# Reading a nanobody interface, one mutant at a time

The target is holo-[acyl-carrier-protein] synthase from Gammaproteobacteria.

Target sequence: MIVSIGTDICSLSRIESAWRRFGDRFVERVLSAGERRAFYELAVANRAAYLCKRFAAKEALGKALGTGIGAGISWQHMEVRRRRGEAPEVVLSGEAKVRADAMGVERIHLSLSDEKDFALAFAVFESR

Starting nanobody: EVQLVESGGGLVQAGESLRLSCAASGSIYDKDLAGWYRQPPGKQREGVAAILSAGLTLYAESVKGRFAISKANAKNTVYLQMNSLRPEDTAVYYCKVEAASGNYWGQGTQVTVSS

Co-folded model of the target and the binder:
Amino acid sequence: MIVSIGTDICSLSRIESAWRRFGDRFVERVLSAGERRAFYELAVANRAAYLCKRFAAKEALGKALGTGIGAGISWQHMEVRRRRGEAPEVVLSGEAKVRADAMGVERIHLSLSDEKDFALAFAVFESR
Amino acid sequence: EVQLVESGGGLVQAGESLRLSCAASGSIYDKDLAGWYRQPPGKQREGVAAILSAGLTLYAESVKGRFAISKANAKNTVYLQMNSLRPEDTAVYYCKVEAASGNYWGQGTQVTVSS
Repeated sequence: MIVSIGTDICSLSRIESAWRRFGDRFVERVLSAGERRAFYELAVANRAAYLCKRFAAKEALGKALGTGIGAGISWQHMEVRRRRGEAPEVVLSGEAKVRADAMGVERIHLSLSDEKDFALAFAVFESR
Repeated sequence: EVQLVESGGGLVQAGESLRLSCAASGSIYDKDLAGWYRQPPGKQREGVAAILSAGLTLYAESVKGRFAISKANAKNTVYLQMNSLRPEDTAVYYCKVEAASGNYWGQGTQVTVSS
């Protein structure tokens, strides 16, 4: 049963502007440790899109939790993992996991897409 | 088109606080990147603080812990609370909003911190 959904669209140019101005401080606020490792292994030309997709993904997840990010829900409570050729996998921790468990969430589905100027994320929380 | 007008600048003594406001003539949306820059005397303009959606705030290392950025979208206003001011914070402070419709700058407001 679908118990919640979330969607978000993120501007590459605004993400690039924040990243240019604040550098690693921005990356560390948005990305988990695992995501930062993957990010720095990317060619530089691909890093902005990665960051924008993760930003949109975590915003979408926050909306699916019903809270948005904030009020105890942190960017660091969310990790998006992706193997080549597979759908993105979401791992929740901390207060985000507590809230998802309280909602009866058993599975999280995430789809990501991007264009030249934008990234989009769509999240579905599923129970039994 | 959006016009930005800064206010709240002035002359203060070291250790005091100021609150800058940036009023927009049009809507500021949650996804707009709002921020503050400053230009110290004889130096290049530098980023001070920014706020993105979901309340993500970012600060230059030199102001972290002392300054706080916020926005009130219902009031089309961006704020910069500046605490524990130092003479090195003396600059013209500019508001910037990066929106889908374009990038907008305010005219600047002078902040002078005397020792």

Every structure and every binding outcome below was computed; nothing here was measured in a lab.

## 1. K31Y and L56A

Numbering runs sequentially along each chain. The first mutant carried two swaps. In the binder's CDR1, K31 formed a salt bridge with the target's D8 and hydrogen bonds with I9 and R14, although it also sat near a like-charged K63. In CDR2, L56 packed against F26 and R29.

Think of this pair as a large predicted downgrade to binding, so the starting design remained the parent. The new side chains could not be placed reliably. A likely reason is that tyrosine cannot supply lysine's charge and alanine offers less greasy surface than leucine, but the pair hides each swap's share.

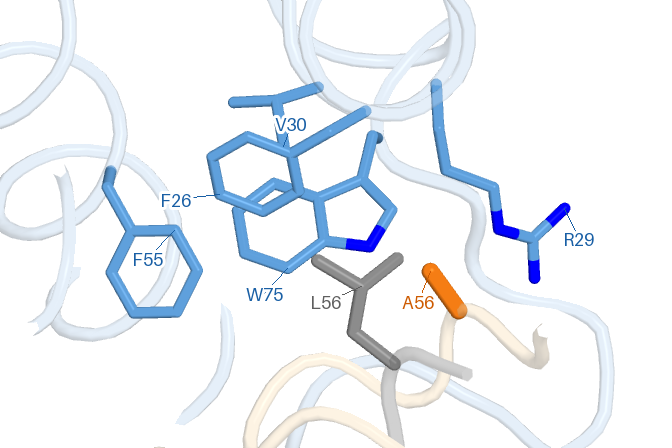
L56A, with the old side chain in gray, the new one in orange and the target's F26, R29, V30, F55 and W75 in blue. In every panel, a dashed line is a polar contact in that particular model; some don't hold up in repeat predictions, and the text doesn't count them.

## 2. G55S

G55, also in CDR2, made no steady contact with the target. This swap gave it a small polar side chain.

Against the parent, the G55S mutant roughly tied on predicted affinity, and it was not carried forward. S55 gained a backbone hydrogen bond to R29, a side-chain hydrogen bond to W75 and packing against I69. Elsewhere, the binder lost hydrogen bonds from A49 to R21 and from S53 to E59, which may have offset the gains.

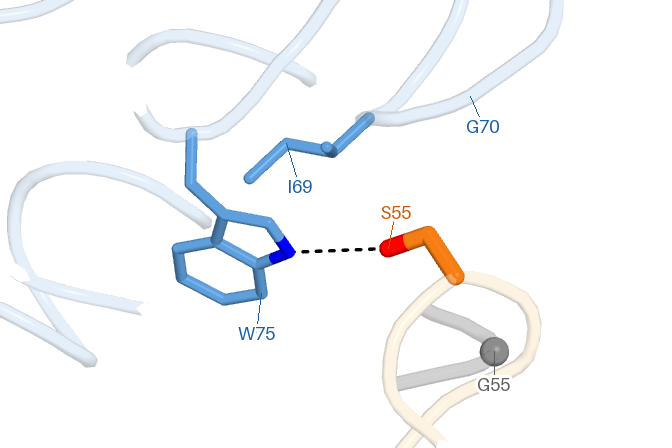
G55S beside the target's I69, G70 and W75.

## 3. L52F

L52 in CDR2 packed against the target's F26 and F55. The swap replaced it with a larger, aromatic side chain.

Predicted binding by the L52F mutant surpassed that of the parent, and F52 was carried forward. It kept both phenylalanine contacts and added R14 and I15, while A49's hydrogen bond to R21 dropped out. The extra nonpolar surface probably helped.

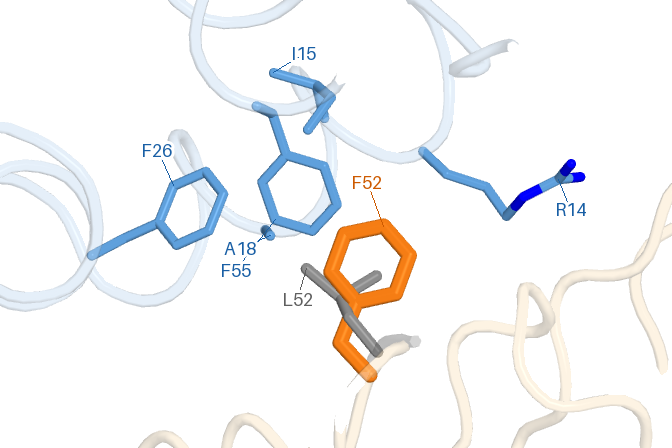
L52F among the target's R14, I15, A18, F26 and F55.

## 4. K31R, L58I and Y59F

K31 still had its salt bridge with D8. L58 packed against F22 and F26, while its neighbor Y59 made only slight contact with F22 and R25.

If these three swaps were made together, binding would probably be badly compromised, according to the predictions; the parent stayed as it was. R31 kept a backbone hydrogen bond to R14 but lost the links to D8 and I9. I58 held its contacts and added R25, and F59 gained a backbone hydrogen bond to R25. The lost salt bridge is a plausible cause, though not an isolated one: arginine kept the positive charge without keeping the partner.

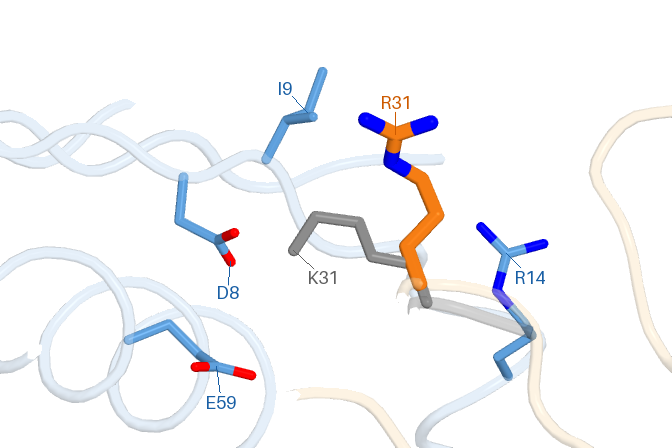
K31R near the target's D8, I9, R14 and E59.

## 5. L56F

This mutant tested L56 alone, exchanging its contacts with F26 and R29 for whatever a phenylalanine could reach.

The L56F swap appears to compromise predicted binding, and the parent was kept. F56 touched more of the target, adding V30, F55 and W75, but L33 lost A18 and A54 lost I69. Perhaps the bulkier, more rigid ring disturbed its surroundings; the contacts at position 56 alone would not have suggested a loss.

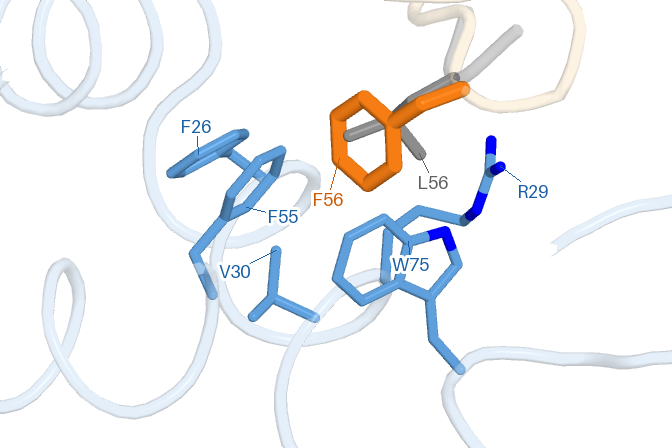
L56F facing the target's F26, R29, V30, F55 and W75.

## 6. L56M

The same leucine was swapped for methionine, which is also nonpolar but long, flexible and unbranched.

Think of L56M as a neutral edit for predicted binding; on its own it was not carried forward. M56 kept F26 and R29 and added V30 and W75. Its flexibility may let it reach those neighbors without the disturbance seen with phenylalanine, yet the added contacts brought no clear gain.

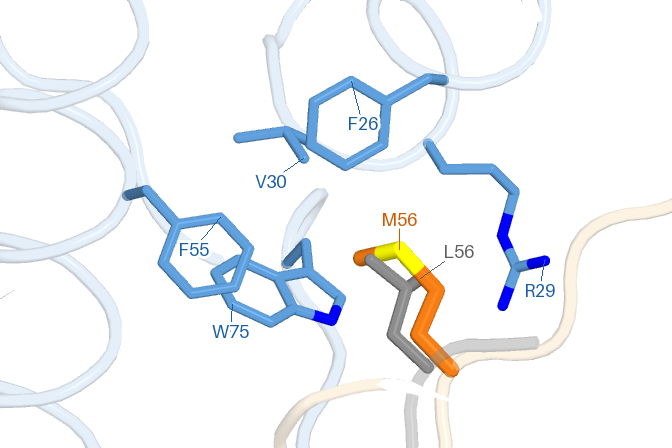
L56M with the target's F26, R29, V30, F55 and W75.

## 7. G55S, L56M and T57A

Three adjacent CDR2 swaps came together here. G55 had no steady contact, L56 packed against F26 and R29, and T57 made a backbone hydrogen bond to R29.

Against the parent, this mutant won on predicted affinity, and all three swaps were carried forward. S55 formed backbone hydrogen bonds to R29 and W75, a side-chain hydrogen bond to W75, and packing with I69. M56 now touched F26, R29, V30, F55 and W75, and A57 kept the backbone link to R29. The denser contacts may outweigh the loss of S53's hydrogen bond to E59 and A54's packing on I69. T57A was never tested alone, so its share is unknown.

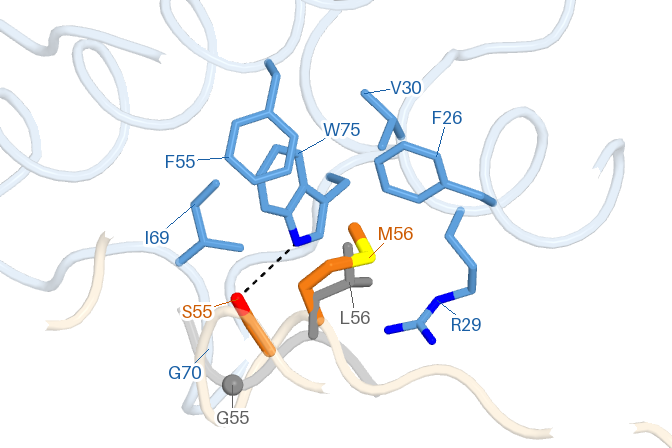
G55S and L56M among the target's F26, R29, V30, F55, I69, G70 and W75.

## 8. A34K, F52L and M56L

A34 in CDR1 had no steady target contact. F52 packed against R14, I15, A18, F26 and F55, while M56 covered its five neighbors.

Predicted binding by this mutant trailed the parent's by a wide margin, so none of the swaps was kept. K34 still found no steady contact. L52 lost R14 and I15, L56 lost V30, and S55 exchanged a backbone hydrogen bond to W75 for a side-chain one to I69's backbone. Reduced nonpolar coverage may contribute, but the modest contact losses do not fully explain so large a drop.

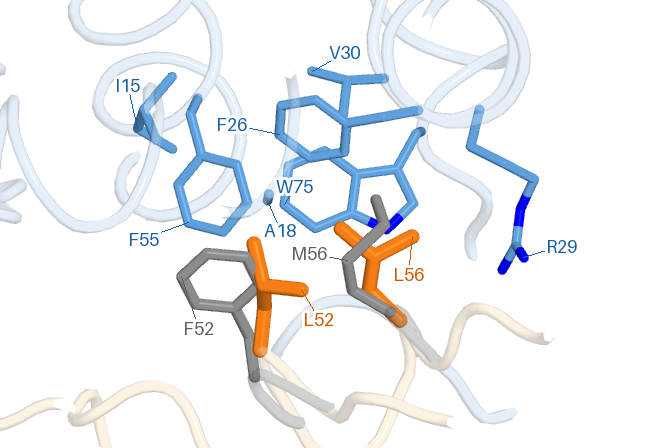
F52L and M56L near the target's I15, A18, F26, R29, V30, F55 and W75.

## 9. F52Y and S55W

F52 was part of the nonpolar packing, and S55 held its hydrogen bonds to R29 and W75. One swap added a hydroxyl to the ring; the other replaced a small side chain with a very large one.

If both were made, binding would probably be severely compromised, the predictions suggest, and the parent was unchanged. Neither new side chain settled into a trustworthy position. Tryptophan's size is a reasonable suspect at 55, but the pair leaves F52Y unresolved.

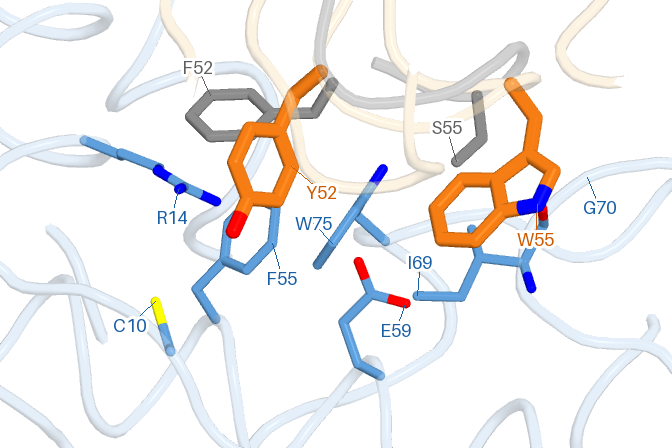
F52Y and S55W with the target's C10, R14, F55, E59, I69, G70 and W75.

## 10. E98Y

E98, in CDR3, formed a salt bridge with the target's R21, a hydrogen bond with S17 and packing against R14.

The E98Y swap appears to compromise predicted binding heavily, and E98 stayed. The model gave no dependable placement for Y98. The likely problem is simple: tyrosine has no negative charge to pair with R21.

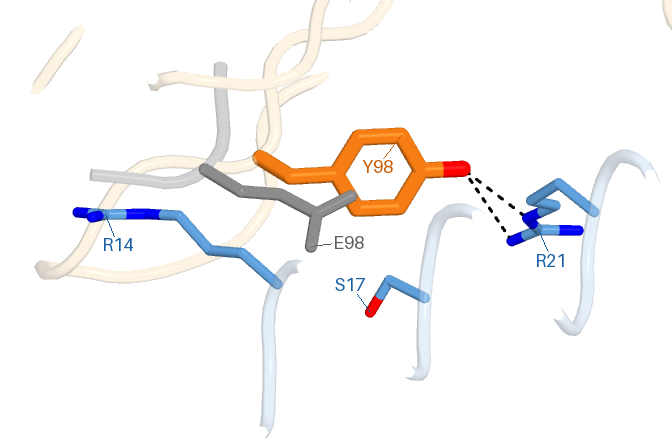
E98Y beside the target's R14, S17 and R21.

## 11. S55F

S55 was tested alone this time, with phenylalanine replacing the small polar side chain that bonded to W75 and packed on I69.

Think of S55F as a large predicted downgrade to binding; S55 was retained. The aromatic side chain's position was too uncertain to read. It is much larger than serine and cannot hydrogen-bond through its side chain, and either difference could matter.

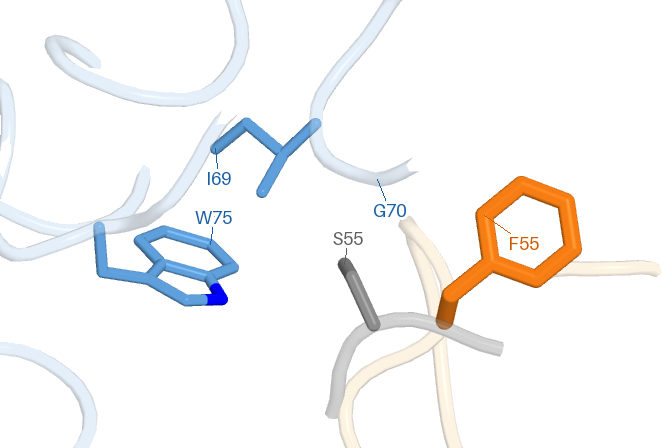
S55F near the target's I69, G70 and W75.

## 12. G35A

G35 in CDR1 had no steady contact with the target. The swap added just one methyl group.

Against the parent, the G35A mutant lost badly on predicted affinity, and glycine stayed. Its modelled interface was unreliable, and the old contacts offer no direct explanation. Glycine allows backbone shapes that alanine does not, so an indirect effect on the loop is possible.

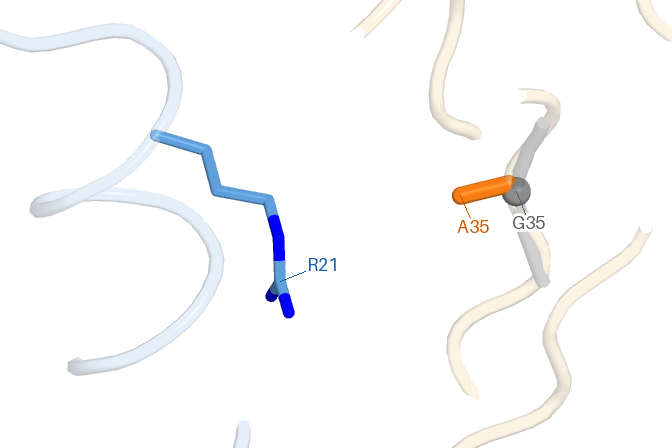
G35A, with the target's R21 as the nearby reference.

## 13. L33T, Y59H and E98N

L33 in CDR1 packed against R14 and A18. Y59 made a backbone hydrogen bond to R25, and E98 supplied the salt bridge to R21.

Predicted binding by this mutant trailed the parent's by a large margin, and all three swaps were dropped. None of the new residues had a dependable pose. Losing E98's charge is a likely contributor, as asparagine is neutral, but the less greasy T33 and the altered residue 59 cannot be excluded.

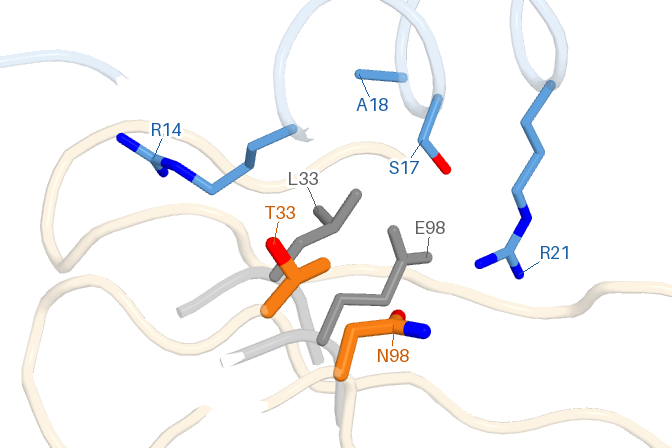
L33T and E98N among the target's R14, S17, A18 and R21.

## 14. K31N, L33M and F52L

K31 held D8 and R14, L33 packed on R14 and A18, and F52 covered its nonpolar patch.

If these swaps were made together, binding would probably be left about where it was, by prediction; the parent was not replaced. N31 lost the salt bridge but hydrogen-bonded with I9, S11 and R14. M33 added S17 and R21, while L52 lost I15. New polar and nonpolar contacts may have compensated for what was lost.

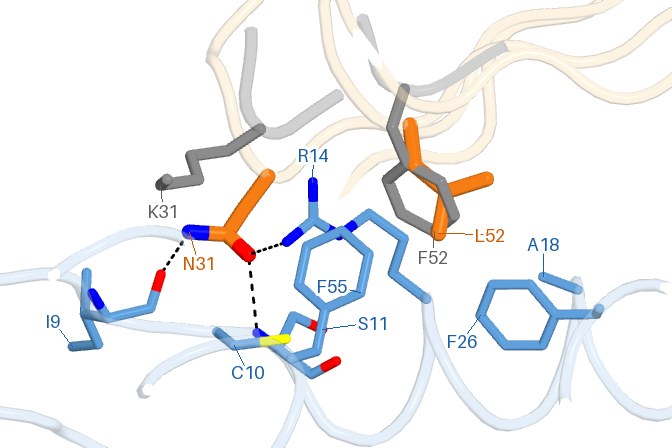
K31N and F52L near the target's I9, C10, S11, R14, A18, F26 and F55.

## 15. Y29S and Y59D

Y29 in CDR1 had no steady target contact, and Y59 made its backbone hydrogen bond to R25.

This pair appears to boost predicted binding, and both swaps were carried forward. S29 still made no steady contact. D59 kept the backbone bond and added a salt bridge with R25, while K31 regained a hydrogen bond to I9's backbone. The new opposite-charge pairing is the likeliest reason, though Y29S was not isolated.

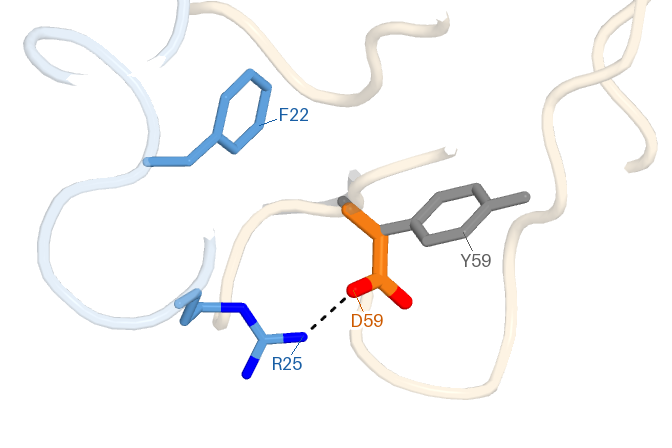
Y59D facing the target's F22 and R25.

## The final design

The last mutant is the overall best, predicted to bind far better than the start. It combines Y29S, L52F, G55S, L56M, T57A and Y59D.

Final sequence: EVQLVESGGGLVQAGESLRLSCAASGSISDKDLAGWYRQPPGKQREGVAAIFSASMALDAESVKGRFAISKANAKNTVYLQMNSLRPEDTAVYYCKVEAASGNYWGQGTQVTVSS

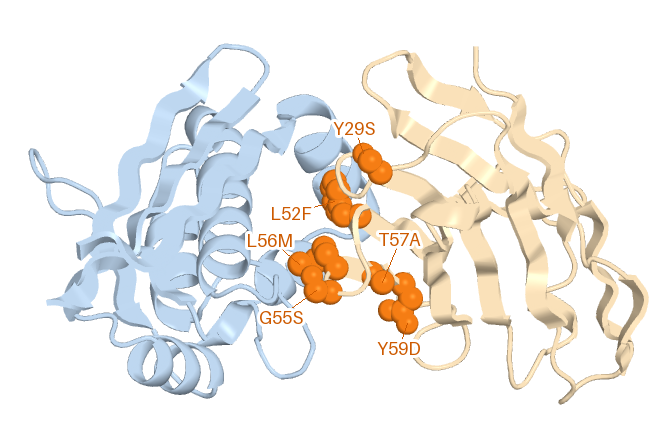
The whole final complex, with the target in pale blue, the binder in pale orange and the side chains that differ from the start as orange spheres.

## What this target wants from a binder

The predictions favor a greasy CDR2 flanked by negative charges. Position 52 favors phenylalanine over leucine when tested alone, though leucine was tolerated in one combination. Position 56 suits a flexible nonpolar side chain such as methionine; phenylalanine was worse. Position 55 wants something small: serine worked within the winning trio, while phenylalanine was strongly disfavored.

Charge matters around the target's arginines. Keep glutamate at 98 to face R21, and favor aspartate at 59 to face R25, with some doubt because it arrived alongside Y29S. Lysine at 31 is a sound default for D8, but asparagine held up in one combination, so it is not strictly essential. Finally, leave G35 alone: a residue without target contacts can still matter.